The target is the divalent-cation tolerance protein CutA.

Target sequence: MSDGNNLVVVFVTAPDGSVASTLARRLVEERLVACVNIVPGVRSLYWWQSEVQESDEVLMLLKARREDVGVIAERIGGLHPYEVPEVVATDVVGGLAAYLDWVRAETERE

Starting nanobody, numbered sequentially along the chain: QVQLVESGGGLVQAGGSLRLSCAASGFTISDYDNYWYRQAPGKEREWVAAIDYKDGSTRYADSVKGRFTISRDNAKNTVYLQMNSLKPEDTAVYYCNVLRFDEDAEELDYWGQGTQVTVSA

Predicted complex (target, then binder):
């Protein structure tokens, strides 16, 4: 298993596919992420204003560099229609070397 | 009516400079993320530079970093792209773009008509 120690998957929820697609396109164009998977059909339950809320959402899976998590979170927080959007990162522990190398190449800075 | 109008394009020799302007009307430009894109003949439109509306931070494509500077004059409701050390590869139509979601999560994505920049060898 190849080492993924400088890569993350960032989880982001959006209210619908249109918002998700707009966010994804901008992030990819800016090279902040290599790839975004957009997964429809998410049912979210959560506490808000002392009640359990329930909504239909879309999940975004961002493949990016660990060093860019802060910038990604700020960009999404600024652009996302939600006041407090879900943006949570987890480390990539390993994977297919060619794929991980591709993620690094598409997000390379210089 | 919402409008973005680019100006400042033209023909310049390699090594020269141009300053592009993008004047906004019908909305406040500082409430939006501001972008410059460009499109060369036969190529897809590519991102060049951005200003984040919340903190004013700027970002640049690698191909222009150190040569181009995006800036904003909120009093004039205008975004600029200062282009220095121009290369023939910078030849393209340059587009100003702004993006924001409204309170109903509707996309507000406005584009200008573009201004031609031609850099001769």
């Amino acid at each position: 298993m190849s080492d993924g120690n400088n890569l993350v998957v960032v989880f982001v929820t959006a209210p619908d596919g249109s918002v998700a697609s707009t966010l994804a396109r901008r992030l990819v164009e800016e090279r902040l992420v290599a790839c975004v998977n957009i997964v429809p059909g998410v049912r979210s339950l959560y506490w808000w204003q002392s009640e359990v809320q329930e909504s239909d959402e879309v999940l975004m899976l961002l493949k990016a560099r660990r060093e860019d998590v802060g910038v990604i979170a700020e960009r999404i927080g600024g652009l996302h229609p939600y006041e407090v959007p879900e943006v949570v990162a987890t480390d990539v522990v390993g994977g297919l070397a060619a794929y991980l190398d591709w993620v690094r190449a598409e997000t390379e800075r210089e | 009516q919402v409008q973005l109008v680019e100006s400042g394009g033209g023909l310049v020799q390699a090594g020269g400079s141009l300053r592009l302007s993008c004047a906004a009307s019908g909305f406040t430009i500082s409430d939006y993320d501001n972008y410059w894109y460009r499109q060369a003949p036969g190529k897809e439109r590519e991102w060049v530079a951005a200003i984040d509306y919340k903190d004013g931070s700027t970002r640049y494509a690698d191909s222009v970093k150190g040569r181009f500077t995006i800036s904003r004059d909120n009093a004039k409701n205008t975004v600029y792209l200062q282009m220095n050390s121009l290369k023939p590869e910078d030849t393209a139509v340059y587009y100003c773009n702004v993006l924001r979601f409204d309170e109903d999560a509707e996309e507000l994505d406005y584009w200008g008509q573009g201004t031609q920049v031609t850099v001769s060898a």

All structures and binding outcomes described here come from computation, not measurement.

The first design puts isoleucine in place of the nanobody's Tyr35 (CDR1), asparagine in place of Asp52 (CDR2), and aspartate and serine in place of Asn97 and Asp109 (CDR3). The target's Arg26 packs against Tyr35, hydrogen-bonds to Asn97 and forms a salt bridge with Asp109. Tyr35 also hydrogen-bonds to target Arg75, while Asp52 only grazes that arginine and Glu74. Predicted affinity falls sharply, and no reliable pose emerges. Changing so many partners of Arg26 at once is a plausible cause. The starting sequence remains the baseline.

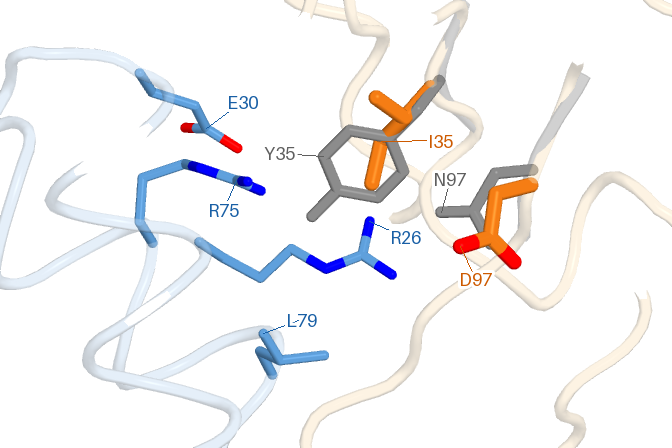
Ile35 and Asp97 overlaid on the baseline pose near target Arg26 and Arg75, with old side chains gray, new ones orange and target residues blue. The close-ups each come from a single predicted structure, whose polar contacts are dashed; only those that persist from model to model count as bonds in the text.

Next comes phenylalanine in place of Leu99, a CDR3 residue that packs against Thr22, Arg26 and Leu79 on the target's helices. This design is a poorer predicted binder. The ring reaches the same residues, so lost contacts do not explain the result; leucine's smaller, branched shape may simply fit better.

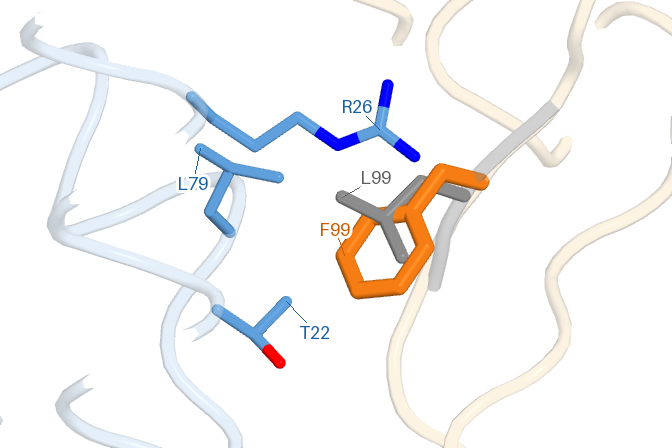
Phenylalanine in place of Leu99, beside target Thr22, Arg26 and Leu79.

Tryptophan in place of Leu99 is then combined with phenylalanine in place of Tyr35, threonine in place of Lys54 and leucine in place of Asp102. In the baseline, CDR2's Lys54 hydrogen-bonds to the backbone of target Gly77 and packs on Gly78, while CDR3's Asp102 brushes target Pro81. The design is a much poorer predicted binder, with no dependable pose. Tryptophan may crowd position 99, and phenylalanine lacks the hydroxyl that Tyr35 offers target Arg75.

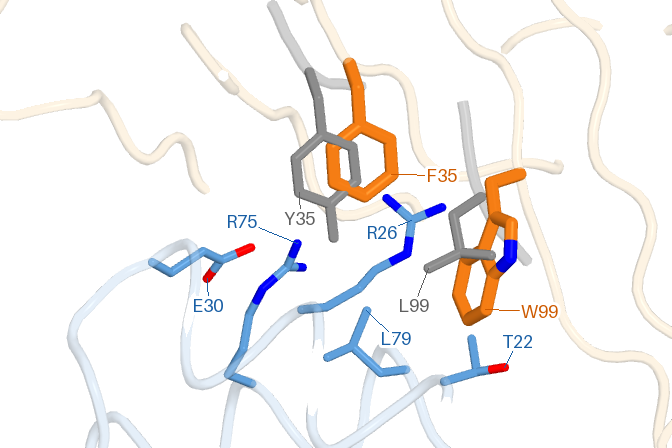
Trp99 and Phe35 with target Thr22, Arg26, Arg75 and Leu79.

Another design pairs phenylalanine in place of Tyr35 with isoleucine in place of Tyr53, glutamate in place of Asp102 and histidine in place of Glu107. Tyr53, in CDR2, hydrogen-bonds to the backbone of target Gly78; Glu107, in CDR3, packs against and hydrogen-bonds to target Thr22. Predicted affinity falls. His107 finds a hydrogen bond to target Ser18, but Phe35 and Ile53 barely reach the target and Glu102 makes no lasting contact. The nanobody also loses Asp33's salt bridge to Arg75, Tyr37's hydrogen bond to Arg26 and Ala105's packing on Pro81, suggesting a general loosening.

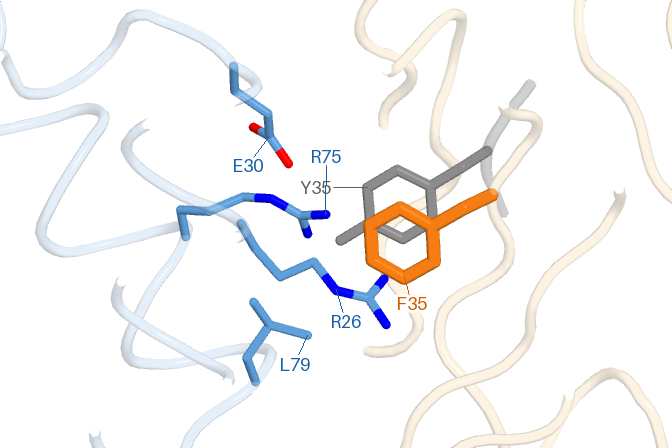
Phenylalanine in place of Tyr35, among target Arg26, Glu30, Arg75 and Leu79.

The following design has tryptophan in place of Tyr53, methionine in place of Arg59, glutamine in place of Arg100 and tyrosine in place of Asp102. Arg59, in CDR2, forms a salt bridge with target Glu30 and packs against Leu32 and the like-charged Arg75. Arg100, in CDR3, just touches target Leu79. Predicted affinity falls steeply, and the complex cannot be placed with confidence. Methionine cannot supply the charge that pairs with Glu30, which may contribute.

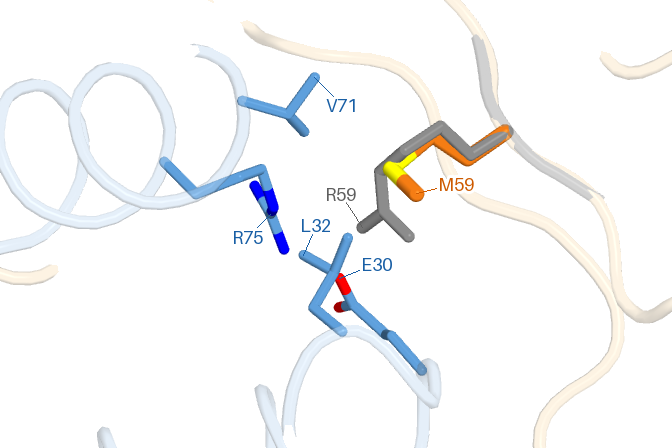
Methionine in place of Arg59, overlaid on the baseline pose near target Glu30, Leu32 and Arg75.

Within CDR3, one design tries lysine in place of Leu99, tryptophan in place of Phe101 and tyrosine in place of Glu107. Phe101 lies on a largely hydrophobic target patch formed by Val19, Thr22, Leu23, Leu79 and Pro81. The result is a far poorer predicted binder without a trustworthy pose. Lysine would bring a positive charge close to target Arg26, and tryptophan may be too large for the patch.

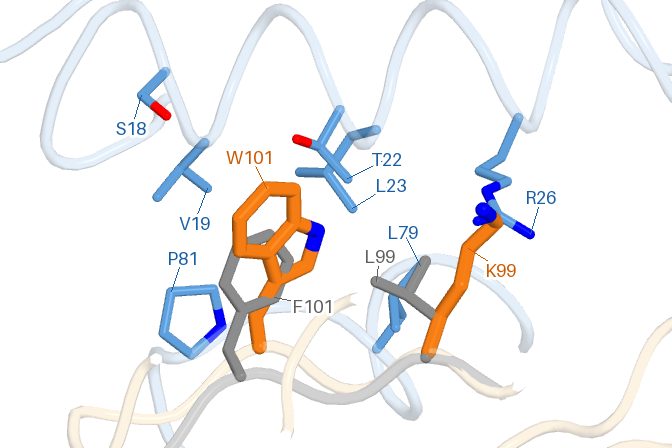
Trp101 and Lys99 overlaid on the baseline pose near target Val19, Thr22, Arg26 and Leu79.

Arginine in place of Tyr35 comes next, with glycine in place of Asp52 and leucine in place of Ala105, the CDR3 residue resting on target Pro81. Predicted affinity falls a long way, and no convincing pose is found. Arg35 would sit between the target's Arg26 and Arg75, so charge repulsion is a reasonable suspect.

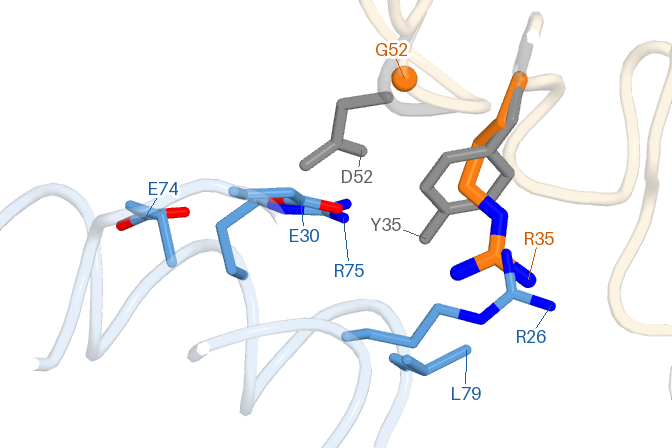
Arg35 and Gly52 overlaid on the baseline pose near target Arg26, Glu74 and Arg75.

The next replacement is asparagine in place of Asp55, a CDR2 residue with no persistent target contact. Predicted affinity rises. Asn55 only lightly touches target Glu74, so the benefit probably comes from removing a negative charge near that glutamate while keeping a similar shape. This design becomes the baseline.

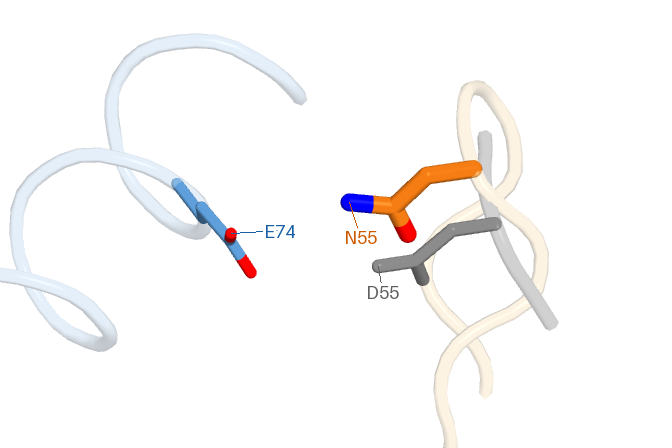
Asparagine in place of Asp55, beside target Glu74.

On this background, a design carries histidine in place of Tyr35, glycine in place of Asp52, serine in place of Phe101 and tyrosine in place of Asp109. Phe101 here covers target Val19, Thr22, Leu79 and Pro81, and both Tyr35 and Asp109 engage target Arg26. It is a much poorer predicted binder, and its pose is uncertain. Serine would leave the hydrophobic patch largely uncovered, while Arg26 would lose its salt-bridge partner.

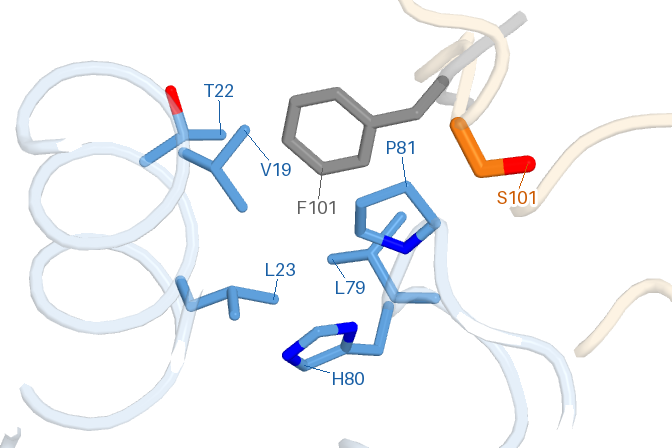
Serine in place of Phe101, overlaid on the baseline pose near target Val19, Leu79 and Pro81.

Another combination is asparagine in place of Asp52, arginine in place of both Lys54 and Asn97, and tyrosine in place of Leu99. Asn97 and Leu99 both contact target Arg26, and Lys54 meets target Gly77 and Gly78. Predicted affinity falls heavily, leaving no credible pose. Arg97 may repel Arg26, and tyrosine resembles the phenylalanine already disfavored at position 99.

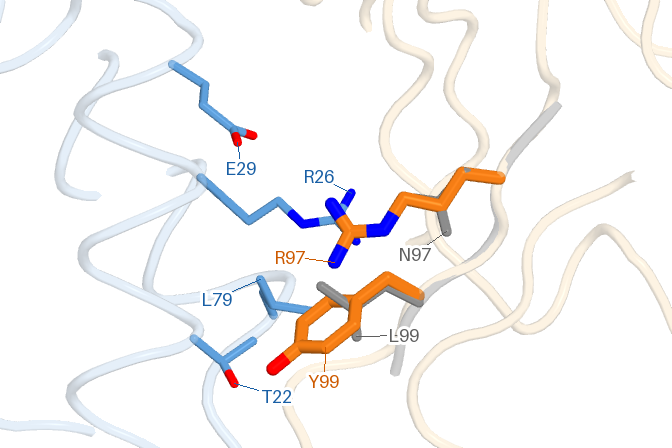
Tyr99 and Arg97 overlaid on the baseline pose near target Thr22, Arg26, Glu29 and Leu79.

The next design has lysine in place of Asp52, isoleucine in place of Glu107 and serine in place of Asp109. These acidic residues respectively skim target Glu74 and Arg75, hydrogen-bond to Thr22 and pair with Arg26. This is a far poorer predicted binder, despite several new contacts. Lys52 packs on target Glu74 and hydrogen-bonds to its backbone, Ile107 packs on Ser18 and Thr22, and Phe101 adds Leu23 and His80. However, Ser109 hardly touches Arg26, and Tyr37's hydrogen bond to it disappears. Losing those interactions may outweigh the gains.

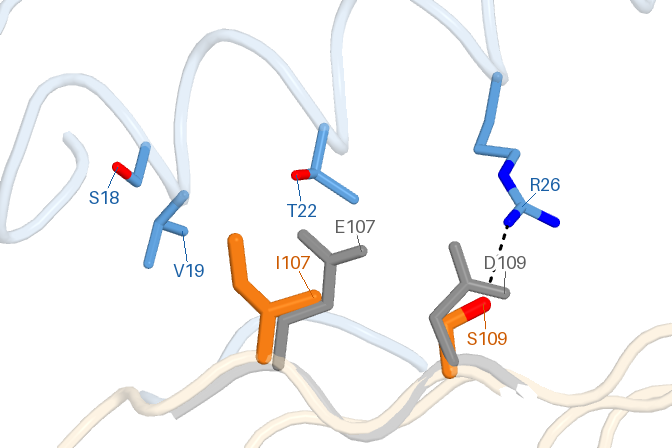
Ile107 and Ser109 with target Ser18, Thr22 and Arg26.

Glutamate in place of Tyr35 is tried alongside phenylalanine in place of Leu99, glycine in place of Ala105 and alanine in place of Asp109. Ala105 contacts target Pro81, and the others all contact target Arg26. Predicted affinity falls markedly, with no well-defined pose. Glutamate might seem suited to the nearby arginines, but any attraction apparently fails to offset the missing tyrosine ring, the lost Asp109 bridge and the disfavored Phe99.

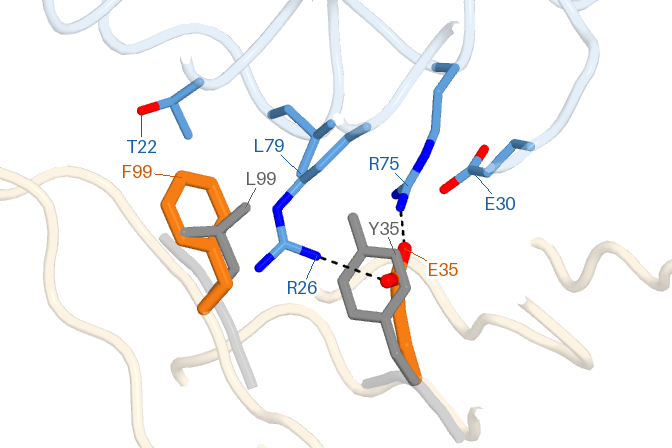
Glu35 and Phe99 with target Thr22, Arg26, Arg75 and Leu79.

A further design uses tryptophan in place of Tyr53, histidine in place of Arg59, methionine in place of Leu99 and glutamine in place of Phe101. In this baseline, Tyr53 only brushes target Gly78, whereas Arg59 engages both the side chain and backbone of target Glu30. The design is a much poorer predicted binder and yields no reliable pose. Histidine is shorter than arginine and mostly uncharged, and polar glutamine seems ill suited to the patch under Phe101.

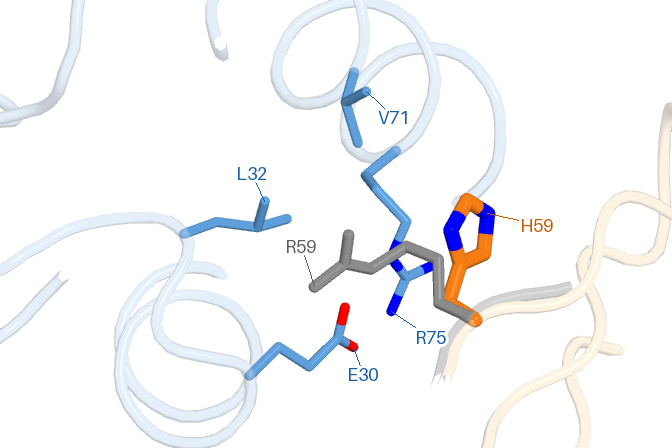
Histidine in place of Arg59, overlaid on the baseline pose near target Glu30, Leu32 and Arg75.

Glutamine in place of Phe101 appears again, now with histidine in place of Leu99 and glutamate in place of Asp33. Asp33, in CDR1, forms a salt bridge with target Arg75, while Leu99 and Phe101 share target Thr22 and Leu79. Predicted affinity falls sharply, and no pose is dependable. Glutamate preserves the charge, so the more polar side chains at 99 and 101 are likelier causes, though its extra length could matter.

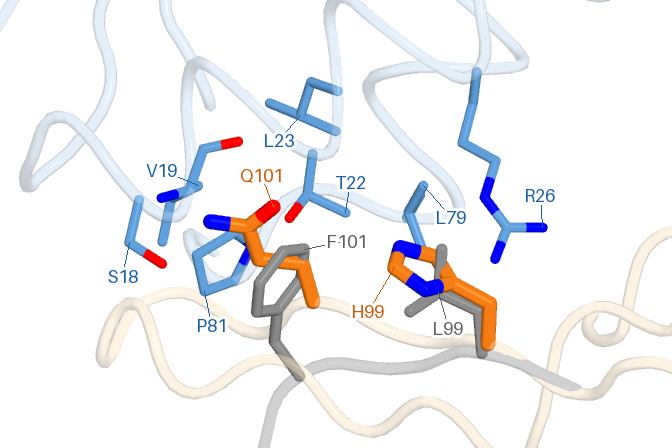
Gln101 and His99 overlaid on the baseline pose near target Val19, Thr22, Leu79 and Pro81.

The next design places arginine at two sites, in place of Tyr53 and Ala105, and tyrosine in place of Arg100. The old residues graze target Gly78, pack on Pro81 and graze Leu79, respectively. It is a poorer predicted binder. Arg53 hydrogen-bonds to the backbone of target Gly77, Tyr100 brushes Gly78 and Arg105 packs on Pro15. Tyr37 gains packing on Arg26, but Lys54 loses its bond to Gly77, and Tyr35 loses its hold on Arg26 and Arg75. The new peripheral contacts seem to come at the expense of central ones.

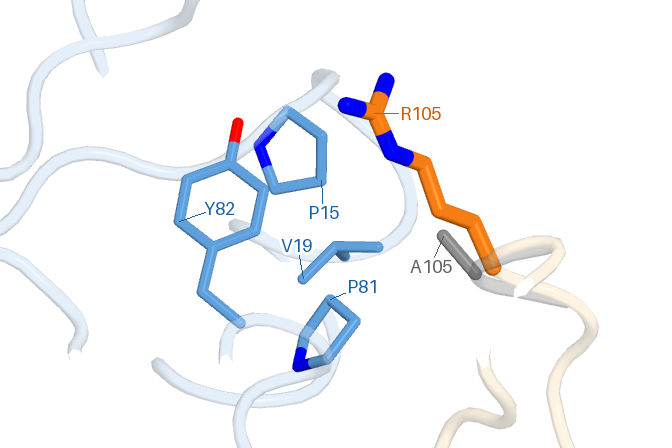
Arginine in place of Ala105, near target Pro15, Val19, Pro81 and Tyr82.

Another CDR3 design has isoleucine in place of both Phe101 and Glu107, and serine in place of Glu103. Phe101 covers the hydrophobic patch, Glu107 hydrogen-bonds to target Thr22, and Glu103 has no steady partner. Predicted affinity rises. Ile101 keeps the patch contacts and adds target Leu23, Ile107 packs on Ser18 and Thr22, and Ser103 lightly touches Pro81, which Ala105 no longer packs against. Branched hydrophobic side chains appear to suit this surface, although the individual contributions are unresolved. Ile107's presence here also suggests that the earlier loss involving it came from Lys52 or Ser109. All three replacements join the baseline.

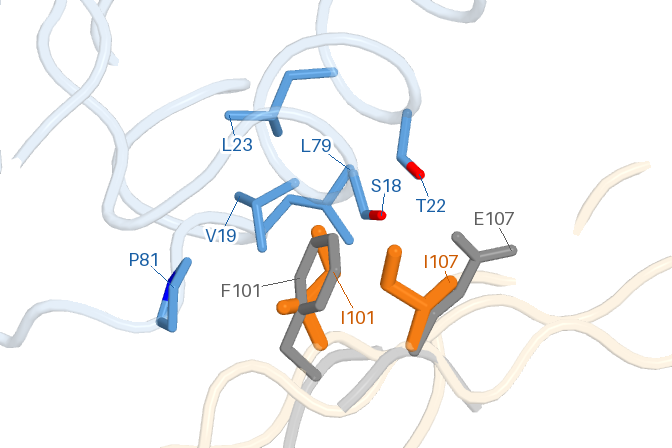
Ile101 and Ile107 with target Ser18, Val19, Thr22, Leu23, Leu79 and Pro81.

Leucine in place of both Asp52 and Asn97 is then combined with tyrosine in place of Arg59 and histidine in place of Leu99. Asp52 skims target Glu74 and Arg75, Arg59 pairs with Glu30, and Asn97 and Leu99 contact Arg26. The outcome is a far poorer predicted binder with no secure pose. Giving up both the Glu30 salt bridge and Asn97's hydrogen bond could account for much of the loss.

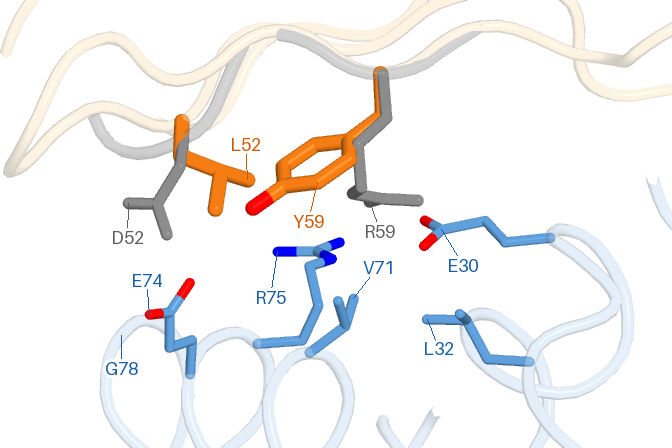
Tyr59 and Leu52 overlaid on the baseline pose near target Glu30, Glu74 and Arg75.

The following design has alanine in place of Asn34 in CDR1 and, in CDR2, glycine in place of Asp52, leucine in place of Ser57 and isoleucine in place of Thr58. Of these, only Asp52 touches the target with any consistency, and then lightly, at Glu74 and Arg75. This design is a better predicted binder. Leu57 packs against those same target residues, Asn55 gains a hydrogen bond to the Glu74 backbone, and the nanobody's Arg59 is no longer close to the like-charged Arg75. Ala34, Gly52 and Ile58 make no steady contact. Leucine probably rests on the hydrocarbon portions of the charged side chains, with glycine perhaps making room. All four replacements are carried into the baseline.

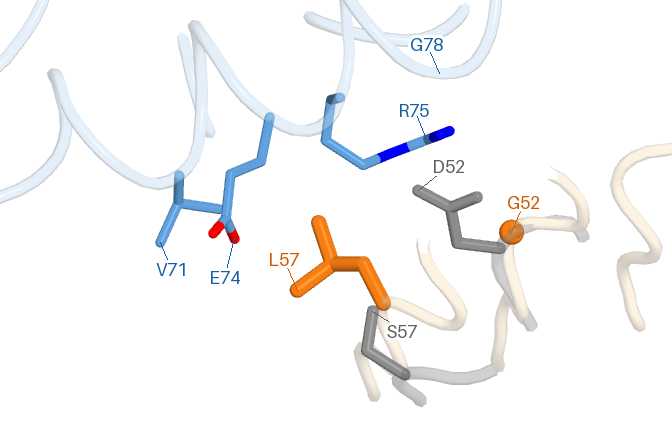
Leu57 and Gly52 with target Val71, Glu74, Arg75 and Gly78.

Serine in place of Leu57, phenylalanine in place of Ile101 and glutamate in place of Ser103 then restore starting residues. Leu57 packs on target Glu74 and Arg75, Ile101 covers the hydrophobic patch, and Ser103 grazes Pro81. Predicted affinity falls. Ser57 scarcely reaches the target and Glu103 has no lasting contact, although Phe101 adds target His80 and Ala105 regains Pro81. The loss of Leu57's packing is a plausible reason, but the result supports the three outgoing residues only as a group.

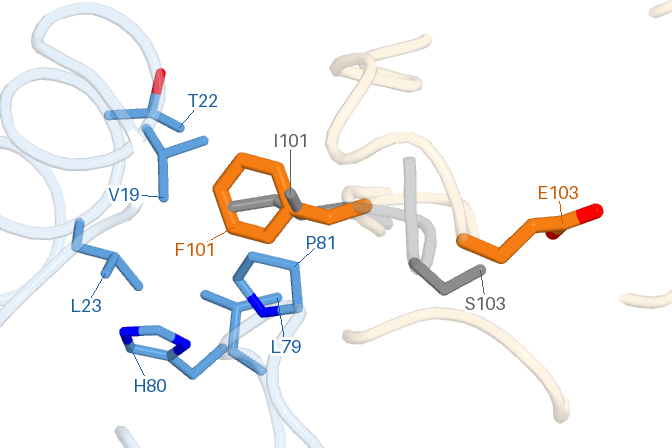
Phe101 and Glu103 with target Val19, Leu79, His80 and Pro81.

The best design overall therefore carries Ala34, Gly52, Asn55, Leu57, Ile58, Ile101, Ser103 and Ile107. It is a far better predicted binder than the starting nanobody, and its interface is modelled with confidence.

Final sequence: QVQLVESGGGLVQAGGSLRLSCAASGFTISDYDAYWYRQAPGKEREWVAAIGYKNGLIRYADSVKGRFTISRDNAKNTVYLQMNSLKPEDTAVYYCNVLRIDSDAEILDYWGQGTQVTVSA

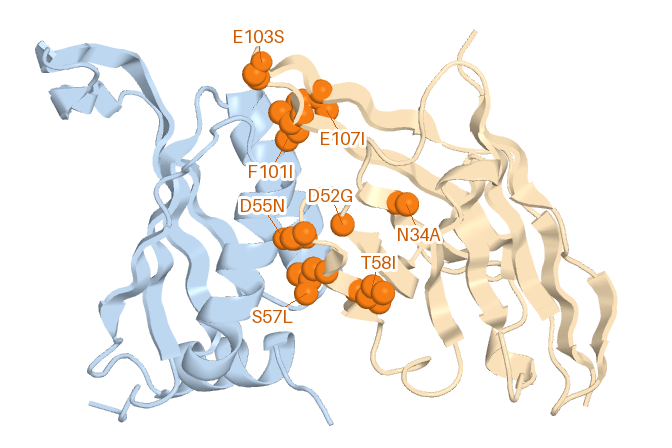
The whole final complex, with the target pale blue, the nanobody pale orange and side chains that differ from the start as orange spheres.

Against CutA, the predictions favor keeping a network of polar partners around the target's charged helical residues. Target Arg26 takes a salt bridge from Asp109, a hydrogen bond from Asn97 and packing from Tyr35. Target Arg75 pairs with Asp33 and hydrogen-bonds to Tyr35. Target Glu29 and Glu30 meet the framework's Tyr37 and Trp47, with Arg59 supplying a positive charge for Glu30. Every design that changes position 33, 35, 59, 97 or 109 is a poorer predicted binder, though always with other replacements present.

Beside that network, the predictions favor medium-sized, branched hydrophobic side chains: Leu99 against target Thr22, Arg26 and Leu79, Ile101 on the patch around Val19, Leu23 and Pro81, and Ile107 against Ser18 and Thr22. Near target Glu74, they favor neutral asparagine at 55 and leucine at 57, accompanied by glycine at 52. They disfavor aromatic rings at 99, polar residues at 99 or 101, positive charges facing Arg26, and new peripheral contacts gained at the cost of those holding Arg26 and Arg75.